# Maturing a Three-Helix Minibinder Against an ABC-Three Component System Domain

The target was the ABC-three component systems C-terminal domain-containing protein from Bacteroidota. The binder was a minibinder of 93 residues, built from three helices joined by loops.

Target sequence: MKEPKEIKLEQSGDNSSQYQSVGNMTVINERKATNYNQYLKLVSEFEKELEFGEIEFREFIDKIQHYTNNIDDKFIGLKKKLENGGFQNDYDWAKEMKHYYYMKITENALSKATQKIHGFILAKICVLFNFHIRGAISDGVPKEITRELIIAQVIQPIQEILGQDNVLDLYDDDITSMIYFLTGNCHIKWN

Starting binder sequence: SRRLRRRLEQLLVFIFEPLLELLQGIDDEDDDDFYERLLERFLDQVLEAVDREIEDDDDPERARRIRAFFLGIFDAARRVFRRVLRRRRRRRQ

Backbone model:
């Protein structure tokens, strides 16, 4: 059994971006180094850890809350998006599929390589859906034909990209789950 | 020690981005309990990674302090997560 999990997923935000060329980045590097050393001091000096950790936690939490508030204002959930496309009867199944994909991507959350492959496939699905499916829905194509288009123009092309290697074991139900995950996360629309 | 500190810093940064992704995916009409369980599974993976990084630490007191520090971070993350869930429920009403 291989243990693929490494502590490299945080590199999607790429911690190495703090290691820039010396000359014109000296001021920025000094700022980043100061903050890094501050974190390390908190980790290594335990008696002050709760107070310093709580302070840095408040800043961390404030950033998350601020960012989440900006996104939340425009959020239209999975149910409403399916309704807008006329697919409201699929909601219960789509919710289960969305949950399934959340579980799958979270199992390997710390694997940078795994998350990059997921990100690549998700981005490809967004493009294929937007180019081939949204127009059909807005043009009033019947649901049965639209489902055939999703299979032919989204699911099958993704299967071909994954190929025989398919290192993530992503099959048709997984790809379907990714479509509903993207729908719920506001990355694709059904109208 | 420097290697350990760098890895622990990477774990701190690592919590931020996936937590935002989880928060973005929460549907107003979805099951809050599912996303809370998903958060806990994610935090368990982070804790397991912390335990691997401190496994070889010659100072057991330091290892215990580092672990407790991350558990405190997790409690703060849970509080933010629950606050977001409550806010979304109010919007539905």
């Amino acid at each position: 059994m291989k243990e693929p999990k490494e502590i490299k997923l945080e590199q999607s935000g790429d911690n190495s971006s703090q290691y820039q060329s010396v000359g014109n980045m000296t001021v920025i590097n000094e700022r980043k180094a100061t903050n890094y050393n501050q974190y390390l001091k908190l980790v290594s000096e335990f008696e002050k850890e709760l107070e310093f950790g709580e302070i840095e936690f408040r800043e961390f939490i404030d950033k998350i809350q601020h960012y989440t508030n900006n996104i939340d204002d425009k959020f239209i959930g999975l149910k409403k998006k399916l309704e807008n496309g006329g697919f409201q009867n699929d909601y219960d199944w789509a919710k289960e599929m969305k949950h399934y994909y959340y579980m799958k991507i979270t199992e390997n959350a710390l694997s940078k390589a795994t998350q990059k492959i997921h990100g690549f496939i998700l981005a490809k699905i967004c493009v294929l859906f937007n180019f081939h499916i949204r127009g059909a829905i807005s043009d009033g194509v019947p649901k049965e034909i639209t489902r055939e288009l999703i299979i032919a123009q989204v699911i099958q092309p993704i299967q071909e990209i994954l190929g025989q290697d398919n290192v993530l074991d992503l099959y048709d139900d997984d790809i379907t789950s990714m479509i509903y995950f993207l729908t719920g996360n506001c990355h694709i629309k059904w109208n | 020690s420097r290697r350990l500190r760098r890895r622990l810093e990477q774990l701190l940064v690592f919590i931020f981005e996936p937590l935002l992704e989880l928060l973005q995916g929460i549907d107003d009409e979805d099951d809050d309990d599912f996303y809370e369980r998903l958060l806990e599974r994610f935090l368990d993976q982070v804790l397991e990674a912390v335990d691997r990084e401190i496994e070889d630490d010659d100072d057991p007191e330091r290892a215990r302090r580092i672990r407790a520090f991350f558990l405190g971070i997790f409690d703060a993350a849970r509080r933010v997560f629950r606050r977001v869930l409550r806010r979304r429920r109010r919007r539905r009403q």

Every structure and every effect on binding described here was computed, and none was measured.

The target offered a largely helical surface with two characters. Its middle was greasy and aromatic, with Phe57, Phe60, Ile61, Ile64, Tyr67, Tyr102 and Met103. Around this lay charged residues: Lys79 and Lys98 on one side, Glu47, Asp72 and Asp73 on others. In the starting model, helix 1 of the binder laid Phe16, Leu19 and Leu20 against the target's Phe60 and Ile64. The loop after it placed Asp27 and Asp30 beside the target's Lys98, helix 2 packed Phe34 and Leu38 around Tyr102, and helix 3 paired Arg88 with Asp72.

Each variant below was built on the baseline, meaning the best design up to that point, and was compared with it.

## Phe14Gln

This variant carried one mutation in helix 1, Phe14Gln, and was predicted to boost binding. It became the new baseline. Phe14 had made only slight contact with the target's Leu110. Gln14 packed against Leu110, and its side chain hydrogen-bonded to that residue's backbone. The pose shifted too: the binder's Arg5 and Glu9 now packed on Glu47, while Asp27 lost its salt bridge with Lys98. A plausible reason for the gain is that a polar side chain could use an exposed backbone group that phenylalanine could not.

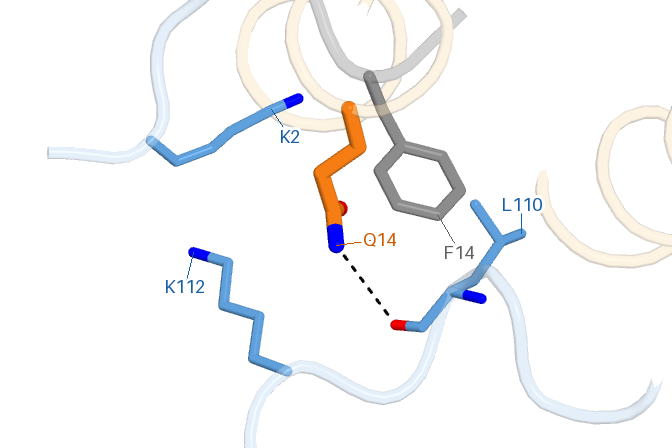
Close-up of Phe14Gln, with the old side chain in gray, the new one in orange and the target's Lys2, Leu110 and Lys112 in blue. Here and below, any dashes link polar atoms that lie close in one sampled model; the text counts only contacts that most of the models share.

## Gly25Tyr, Asp30Trp and Arg65Trp

This variant combined Gly25Tyr at the end of helix 1, Asp30Trp in the following loop and Arg65Trp in helix 3. It was predicted to diminish binding severely, so the baseline stayed. Gly25 had hydrogen-bonded through its backbone to the target's Lys98 and Tyr102, and Asp30 had formed a salt bridge with Lys98. Arg65 had only skimmed Glu51, Phe52 and Gly53. The model could not place any of the three new side chains reliably. Losing the negative charge facing Lys98 may have contributed, but this variant could not separate the three mutations.

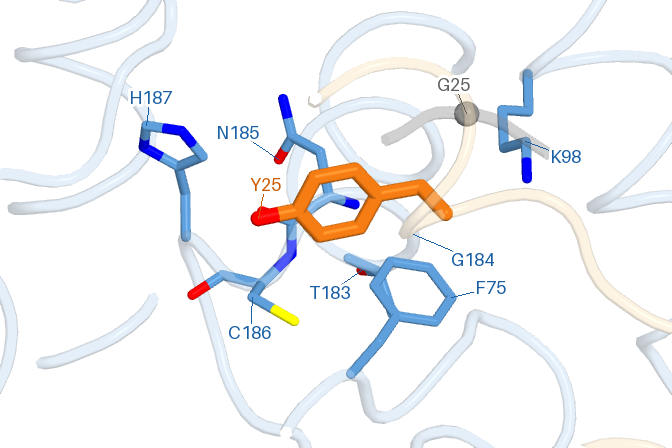
Close-up of Gly25Tyr laid onto the earlier pose, with the target's Phe75, Lys98, Thr183, Gly184, Asn185, Cys186 and His187.

## Leu38Ala, Ile73Leu and Val84Leu

Here Leu38Ala in helix 2 was joined by Ile73Leu and Val84Leu in helix 3. Binding was predicted to diminish, and the baseline was kept. Leu38 had packed on the target's Tyr102, Met103 and Thr106, and Ala38 held no lasting contact. Leu73 traded packing on Phe60 for a slight touch on Ile61, and Leu84 lost the weak contacts of Val84 with Thr68 and Asp72. The small alanine probably left the Tyr102 region less well covered, though the three mutations were not tested apart.

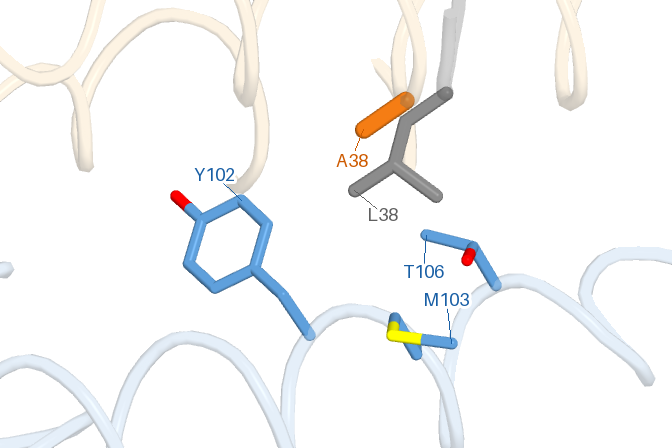
Close-up of Leu38Ala, with the target's Tyr102, Met103 and Thr106.

## Ile15Asp, Arg65Lys and Arg83Ser

This variant brought together Ile15Asp in helix 1 with Arg65Lys and Arg83Ser in helix 3, and it was predicted to diminish binding. The baseline did not change. Ile15 had no lasting contact beforehand, and Asp15 packed on the target's Leu110. Arg83 had hydrogen-bonded to Asn69, a link that Ser83 did not make, and Lys65 lost the slight contacts of Arg65. Serine was probably too short to replace the arginine. The pose also moved, taking Arg5 and Glu9 away from the target's Glu47, so no single mutation can be blamed.

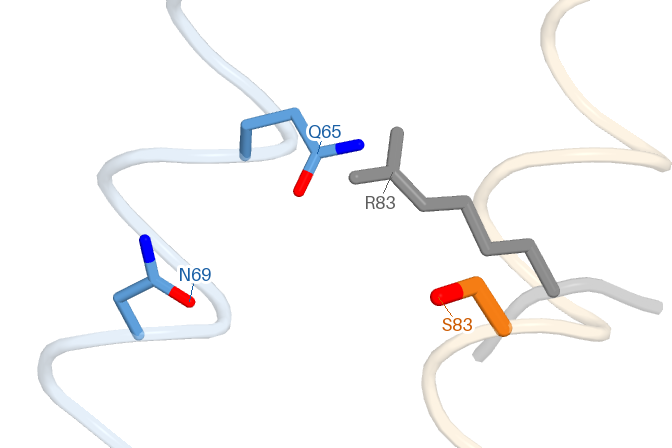
Close-up of Arg83Ser, with the target's Gln65 and Asn69.

## Asp30Trp

This variant tested the loop mutation Asp30Trp by itself. It was predicted to diminish binding severely, and the baseline stood. Asp30 had packed on the target's Lys95 and formed a salt bridge with Lys98, whereas Trp30 had no reliable placement. Tryptophan carries no negative charge to offer a lysine, which probably explains part of the loss. The result also showed that this mutation alone was enough for a large predicted penalty.

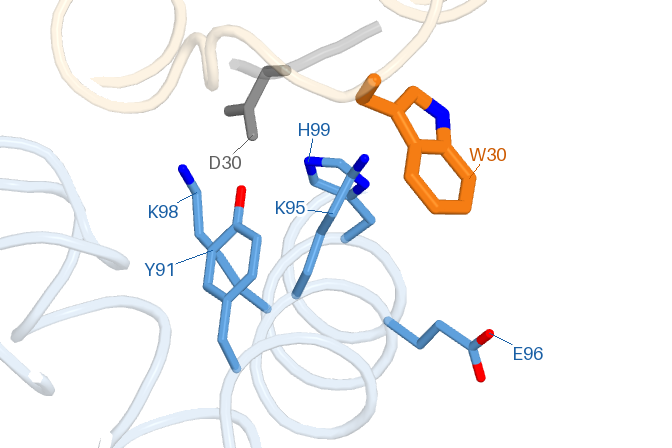
Close-up of Asp30Trp, with the target's Tyr91, Lys95, Glu96, Lys98 and His99.

## Glu29Asp

The next variant changed one loop residue, Glu29Asp, and was predicted to diminish binding. The baseline was retained. Glu29 had packed on the target's Lys79. Asp29 formed a salt bridge with Lys79 and also hydrogen-bonded to Tyr91, so the local contacts looked richer, not poorer. Elsewhere, the shifted pose lost Gln14's hydrogen bond to the Leu110 backbone and Glu9's packing on Glu47. Those losses may have outweighed the local gain, but the contacts do not settle the matter.

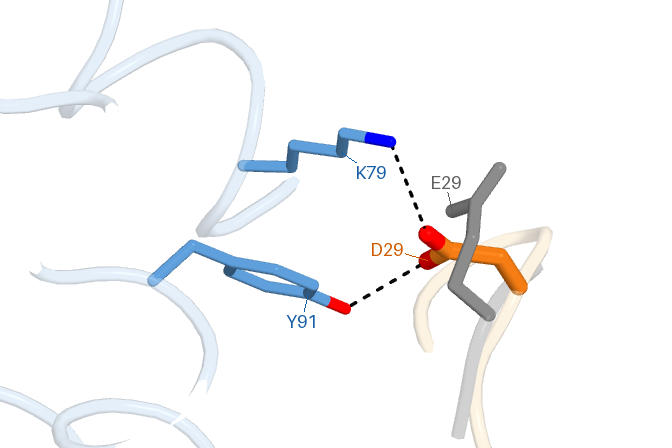
Close-up of Glu29Asp, with the target's Lys79 and Tyr91.

## Gln24Arg, Gln45Ser and Arg87Glu

This variant placed Gln24Arg in helix 1, Gln45Ser in helix 2 and Arg87Glu in helix 3. Predicted binding was essentially unchanged, and the baseline was not replaced. Arg24 packed on the target's Asn185, where Gln24 had made only glancing contacts. Ser45 lost the side-chain hydrogen bond that Gln45 had made to the Thr106 backbone. Glu87 lost Arg87's salt bridges with Asp72 and Asp73, as expected when a negative charge faces other negative charges. New contacts elsewhere, including the binder's Phe16 on Phe60, may have compensated.

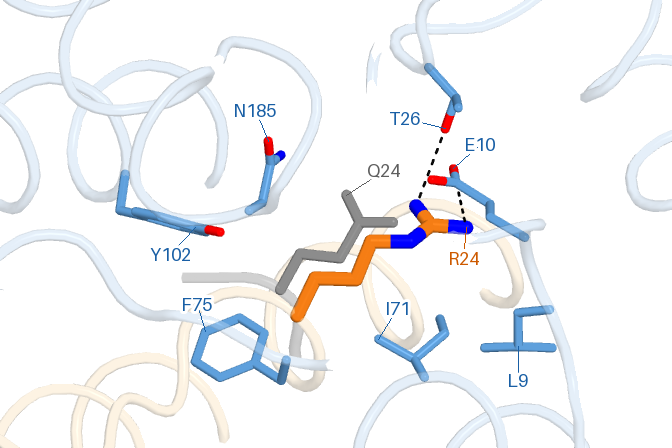
Close-up of Gln24Arg, with the target's Leu9, Glu10, Thr26, Ile71, Phe75, Tyr102 and Asn185.

## Leu22Val

This variant made a single change in helix 1, Leu22Val, which was predicted to diminish binding. The baseline remained in place. Leu22 had packed on the target's Tyr102, and Val22 only grazed it. Valine is smaller, so it probably covered the aromatic ring less fully. The pose shifted as well, and Gln14 lost its hydrogen bond to the Leu110 backbone.

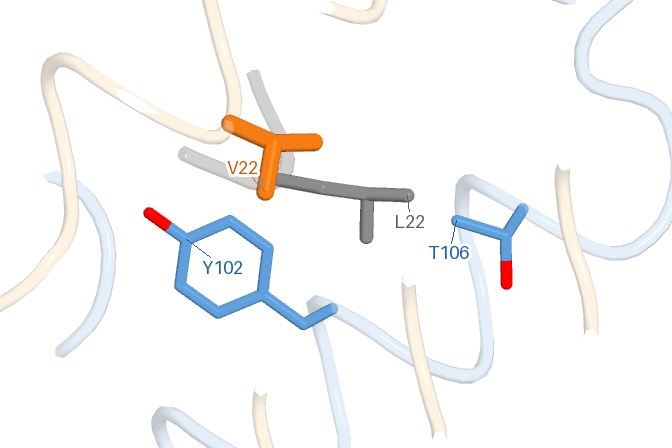
Close-up of Leu22Val, with the target's Tyr102 and Thr106.

## Glu17Gln, Glu29Arg and Ala76Gly

This variant paired Glu17Gln in helix 1 with Glu29Arg in the loop and Ala76Gly in helix 3. It was predicted to boost binding by a large margin and became the new baseline. Glu17 had packed on and hydrogen-bonded to the target's Tyr36, while Gln17 packed on Val43. Arg29 still packed on Lys79 despite their like charges, and Gly76 kept only a trace of Ala76's contact with Ile61. As the pose moved, the binder's Val13 settled on Glu47 and Leu50, and Ile15 on Phe60. This extra helix 1 packing may account for the gain, but the credit cannot be divided among the three mutations.

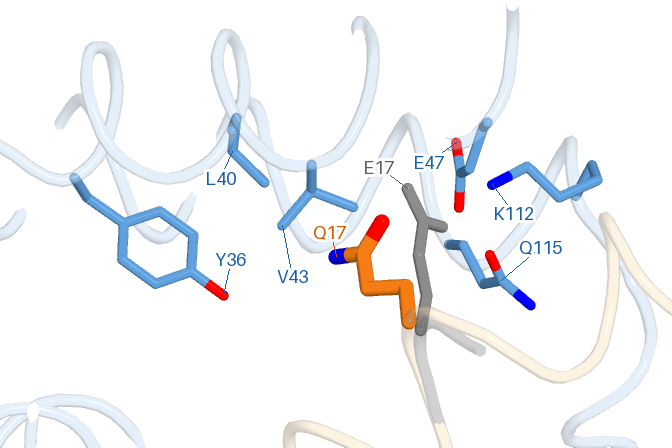
Close-up of Glu17Gln, with the old binder laid onto the new pose and the target's Tyr36, Leu40, Val43, Glu47, Lys112 and Gln115.

## Arg29Thr

This variant returned to the loop with Arg29Thr, and predicted binding was about the same. The baseline was left as it was. Arg29 had packed on the target's Lys79, a residue of like charge, and Thr29 made no lasting contact. Giving up a contact between two positive charges probably cost little. The result also suggested that arginine's contact with Lys79 was not essential to the baseline.

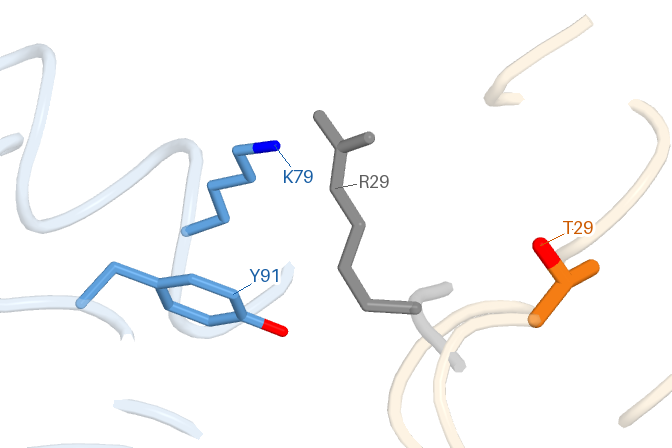
Close-up of Arg29Thr, with the target's Lys79 and Tyr91.

## Val13Leu

In helix 1, this variant carried Val13Leu alone. It was predicted to diminish binding severely, so the baseline held. Val13 had packed on the target's Glu47, Leu50 and Glu51, and Leu13 kept only Glu47. The binder's Glu21 also lost its hydrogen bond to Tyr39. Both residues are nonpolar, so the larger size of leucine is the likelier problem.

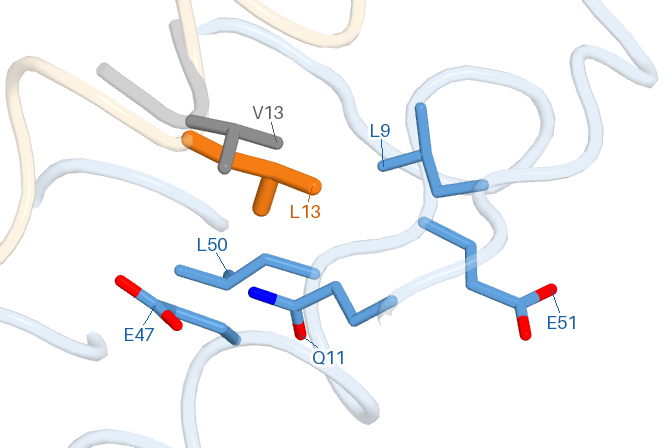
Close-up of Val13Leu, with the target's Leu9, Gln11, Glu47, Leu50 and Glu51.

## Leu19Glu

This variant introduced Leu19Glu, also in helix 1, and a severe loss of binding was predicted. The baseline was unchanged. Leu19 had packed on the target's Ile64, and Glu19 found no lasting contact. A negative charge is poorly suited to a greasy surface, which probably explains the shifted pose. With that shift, Val13 lost Glu47 and Leu50, and Ile15 lost Phe60.

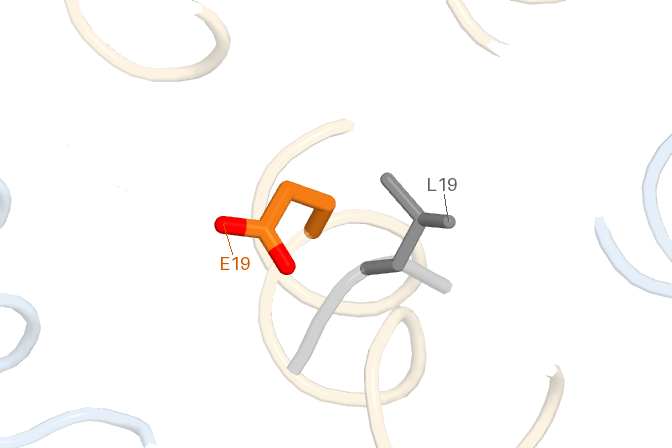
Close-up of Leu19Glu, with the old binder laid onto the new pose and no target residue near enough to be drawn.

## Arg29Asp

This variant placed an acidic residue in the loop through Arg29Asp. It was predicted to diminish binding severely, and the baseline stayed. Arg29 had packed on the target's Lys79, while Asp29 packed on Tyr91. Some polar contacts appeared elsewhere, including a salt bridge between the binder's Arg5 and Glu51. Against these, Val13 lost Leu50, Ile15 lost Phe60 and Phe16 lost Val43. The loss of nonpolar packing may have mattered most, since the contacts at position 29 do not themselves explain so large a drop.

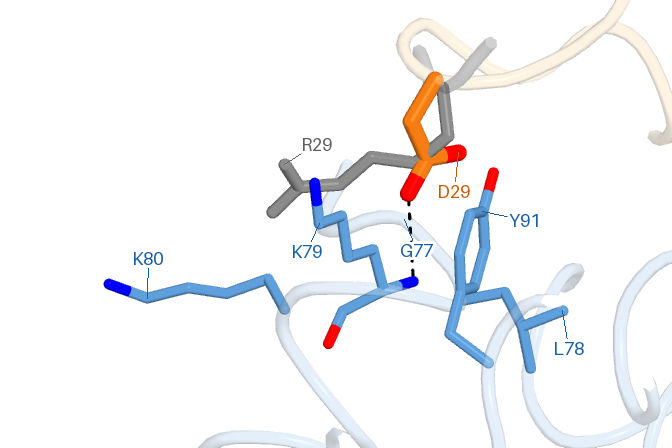
Close-up of Arg29Asp, with the target's Gly77, Leu78, Lys79, Lys80 and Tyr91.

## Leu20Gln

Here helix 1 received Leu20Gln, and the model predicted a severe drop in binding. The baseline was not displaced. Leu20 had packed on the target's Ile64 and Tyr67, and Gln20 kept only Tyr67. A polar side chain was probably a poor match for this nonpolar patch. The pose shifted, and Val13 and Phe16 lost packing on Glu47, Leu50 and Phe46.

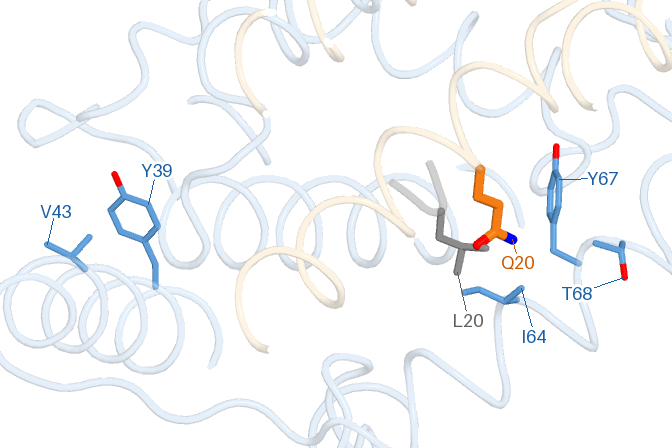
Close-up of Leu20Gln, with the target's Tyr39, Val43, Ile64, Tyr67 and Thr68.

## Val13Asn

This variant changed helix 1 through Val13Asn, and it too was predicted to diminish binding severely. The baseline was kept. Val13's packing on the target's Glu47, Leu50 and Glu51 vanished, and Asn13 gained no lasting contact. Asparagine is close to valine in size but polar, so the loss of nonpolar character is a likely cause. Phe16 and Gln17 also came away from Val43.

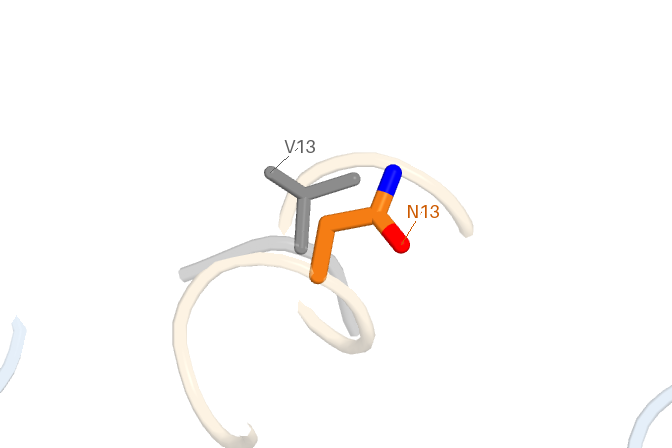
Close-up of Val13Asn, with the old binder laid onto the new pose and no target residue near enough to be drawn.

## Leu4Arg, Gln24Arg and Arg91Ala

This variant joined Leu4Arg and Gln24Arg in helix 1 to Arg91Ala in helix 3. It was predicted to diminish binding severely, and the baseline persisted. Position 4 had no lasting contact before or after. Arg24 kept packing on the target's Ile71 but lost Asn185, and Ala91 lost Arg91's side-chain hydrogen bond to the Asp72 backbone. Alanine has no polar side chain to replace that bond, but the mutations' shares remain unknown. Gln17 and Pro18 also lost contacts as the pose shifted.

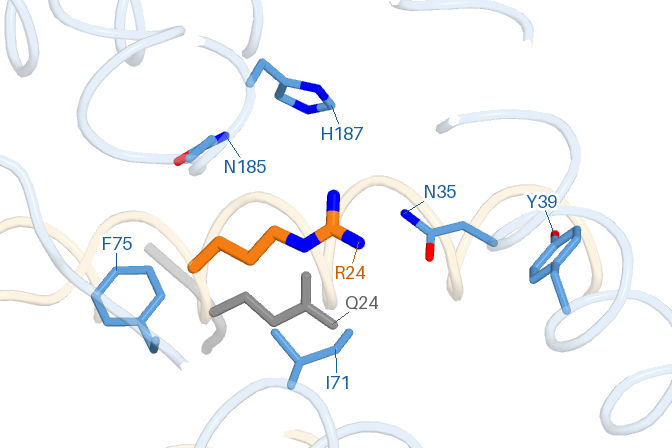
Close-up of Gln24Arg, with the target's Asn35, Tyr39, Ile71, Phe75, Asn185 and His187.

## Val13Leu, Ile73Val and Ala77Ser

This variant combined Val13Leu in helix 1 with Ile73Val and Ala77Ser in helix 3. A severe loss of binding was predicted, and the baseline did not move. Leu13 packed on the target's Tyr39 instead of Glu47, Leu50 and Glu51. Val73 kept Phe60 but lost Ile61, while position 77 grazed Ile61 both before and after. Val13Leu alone had already been predicted to be severely harmful, so it probably contributed here; the effects of the other two stay unresolved.

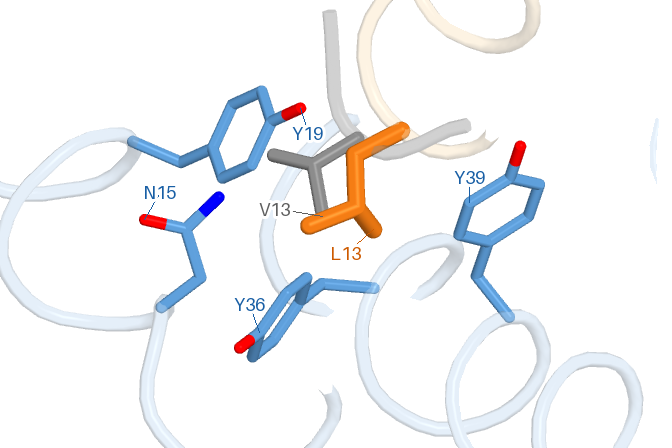
Close-up of Val13Leu, with the old binder laid onto the new pose and the target's Asn15, Tyr19, Tyr36 and Tyr39.

## Asp27Pro

This variant altered the loop through Asp27Pro and was predicted to diminish binding severely. The baseline was again retained. The side chain of Asp27 had hydrogen-bonded to the backbone of the target's Leu78, and Pro27 could not be placed reliably. Proline's side chain cannot form such a bond, which probably explains part of the loss.

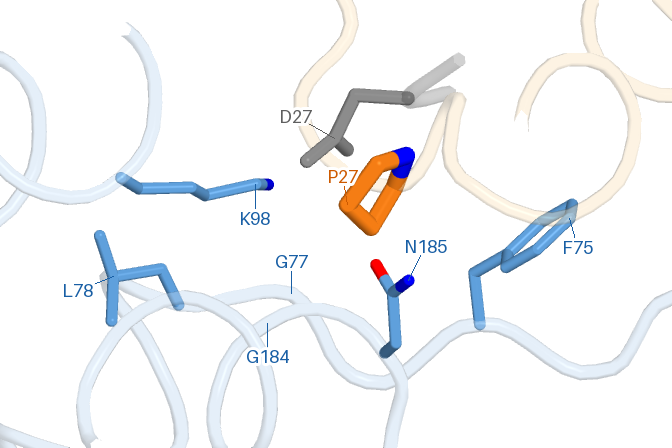
Close-up of Asp27Pro, with the target's Phe75, Gly77, Leu78, Lys98, Gly184 and Asn185.

## The best design

The best design overall carried Phe14Gln, Glu17Gln, Glu29Arg and Ala76Gly, and was predicted to bind far better than the start.

Best binder sequence: SRRLRRRLEQLLVQIFQPLLELLQGIDDRDDDDFYERLLERFLDQVLEAVDREIEDDDDPERARRIRAFFLGIFDGARRVFRRVLRRRRRRRQ

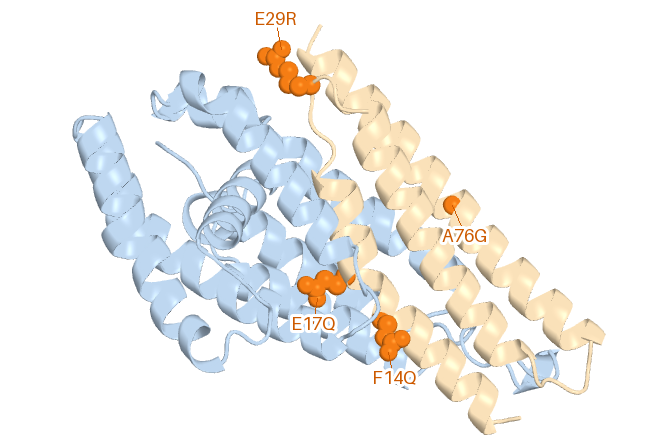
The whole final complex, with the target in pale blue, the binder in pale orange and the side chains that differ from the start as orange spheres.

## What this target wants from a binder

The predictions favored a nonpolar face on helix 1. Leucine suited positions 19 and 20, against the target's Ile64 and Tyr67, and a charged or polar replacement was costly there. Position 22 favored leucine over valine beside Tyr102. Position 13 favored compact, nonpolar valine near Glu47 and Leu50: leucine and asparagine both fared far worse. At position 14, near Leu110, glutamine was favored over phenylalanine.

In the loop, aspartate was favored at position 30, near Lys98, and at position 27, by the Leu78 backbone. Position 29 was different. Aspartate fared poorly there against both baselines, even though Lys79 was nearby, while arginine and threonine scored alike. An opposite charge was therefore no guarantee of a better prediction.

Other lessons stay tentative because mutations came together. Leu38 probably helped cover Tyr102 and Met103, and the arginines of helix 3 suited the acidic Asp72 and Asp73, though losing Arg87 in one combination brought no predicted penalty. The benefits of Gln17 and Gly76 were never isolated. Overall, the predictions favored keeping the greasy center of helix 1 intact, holding the loop aspartates at 27 and 30, and avoiding polar or bulkier substitutions where the nonpolar packing was already close.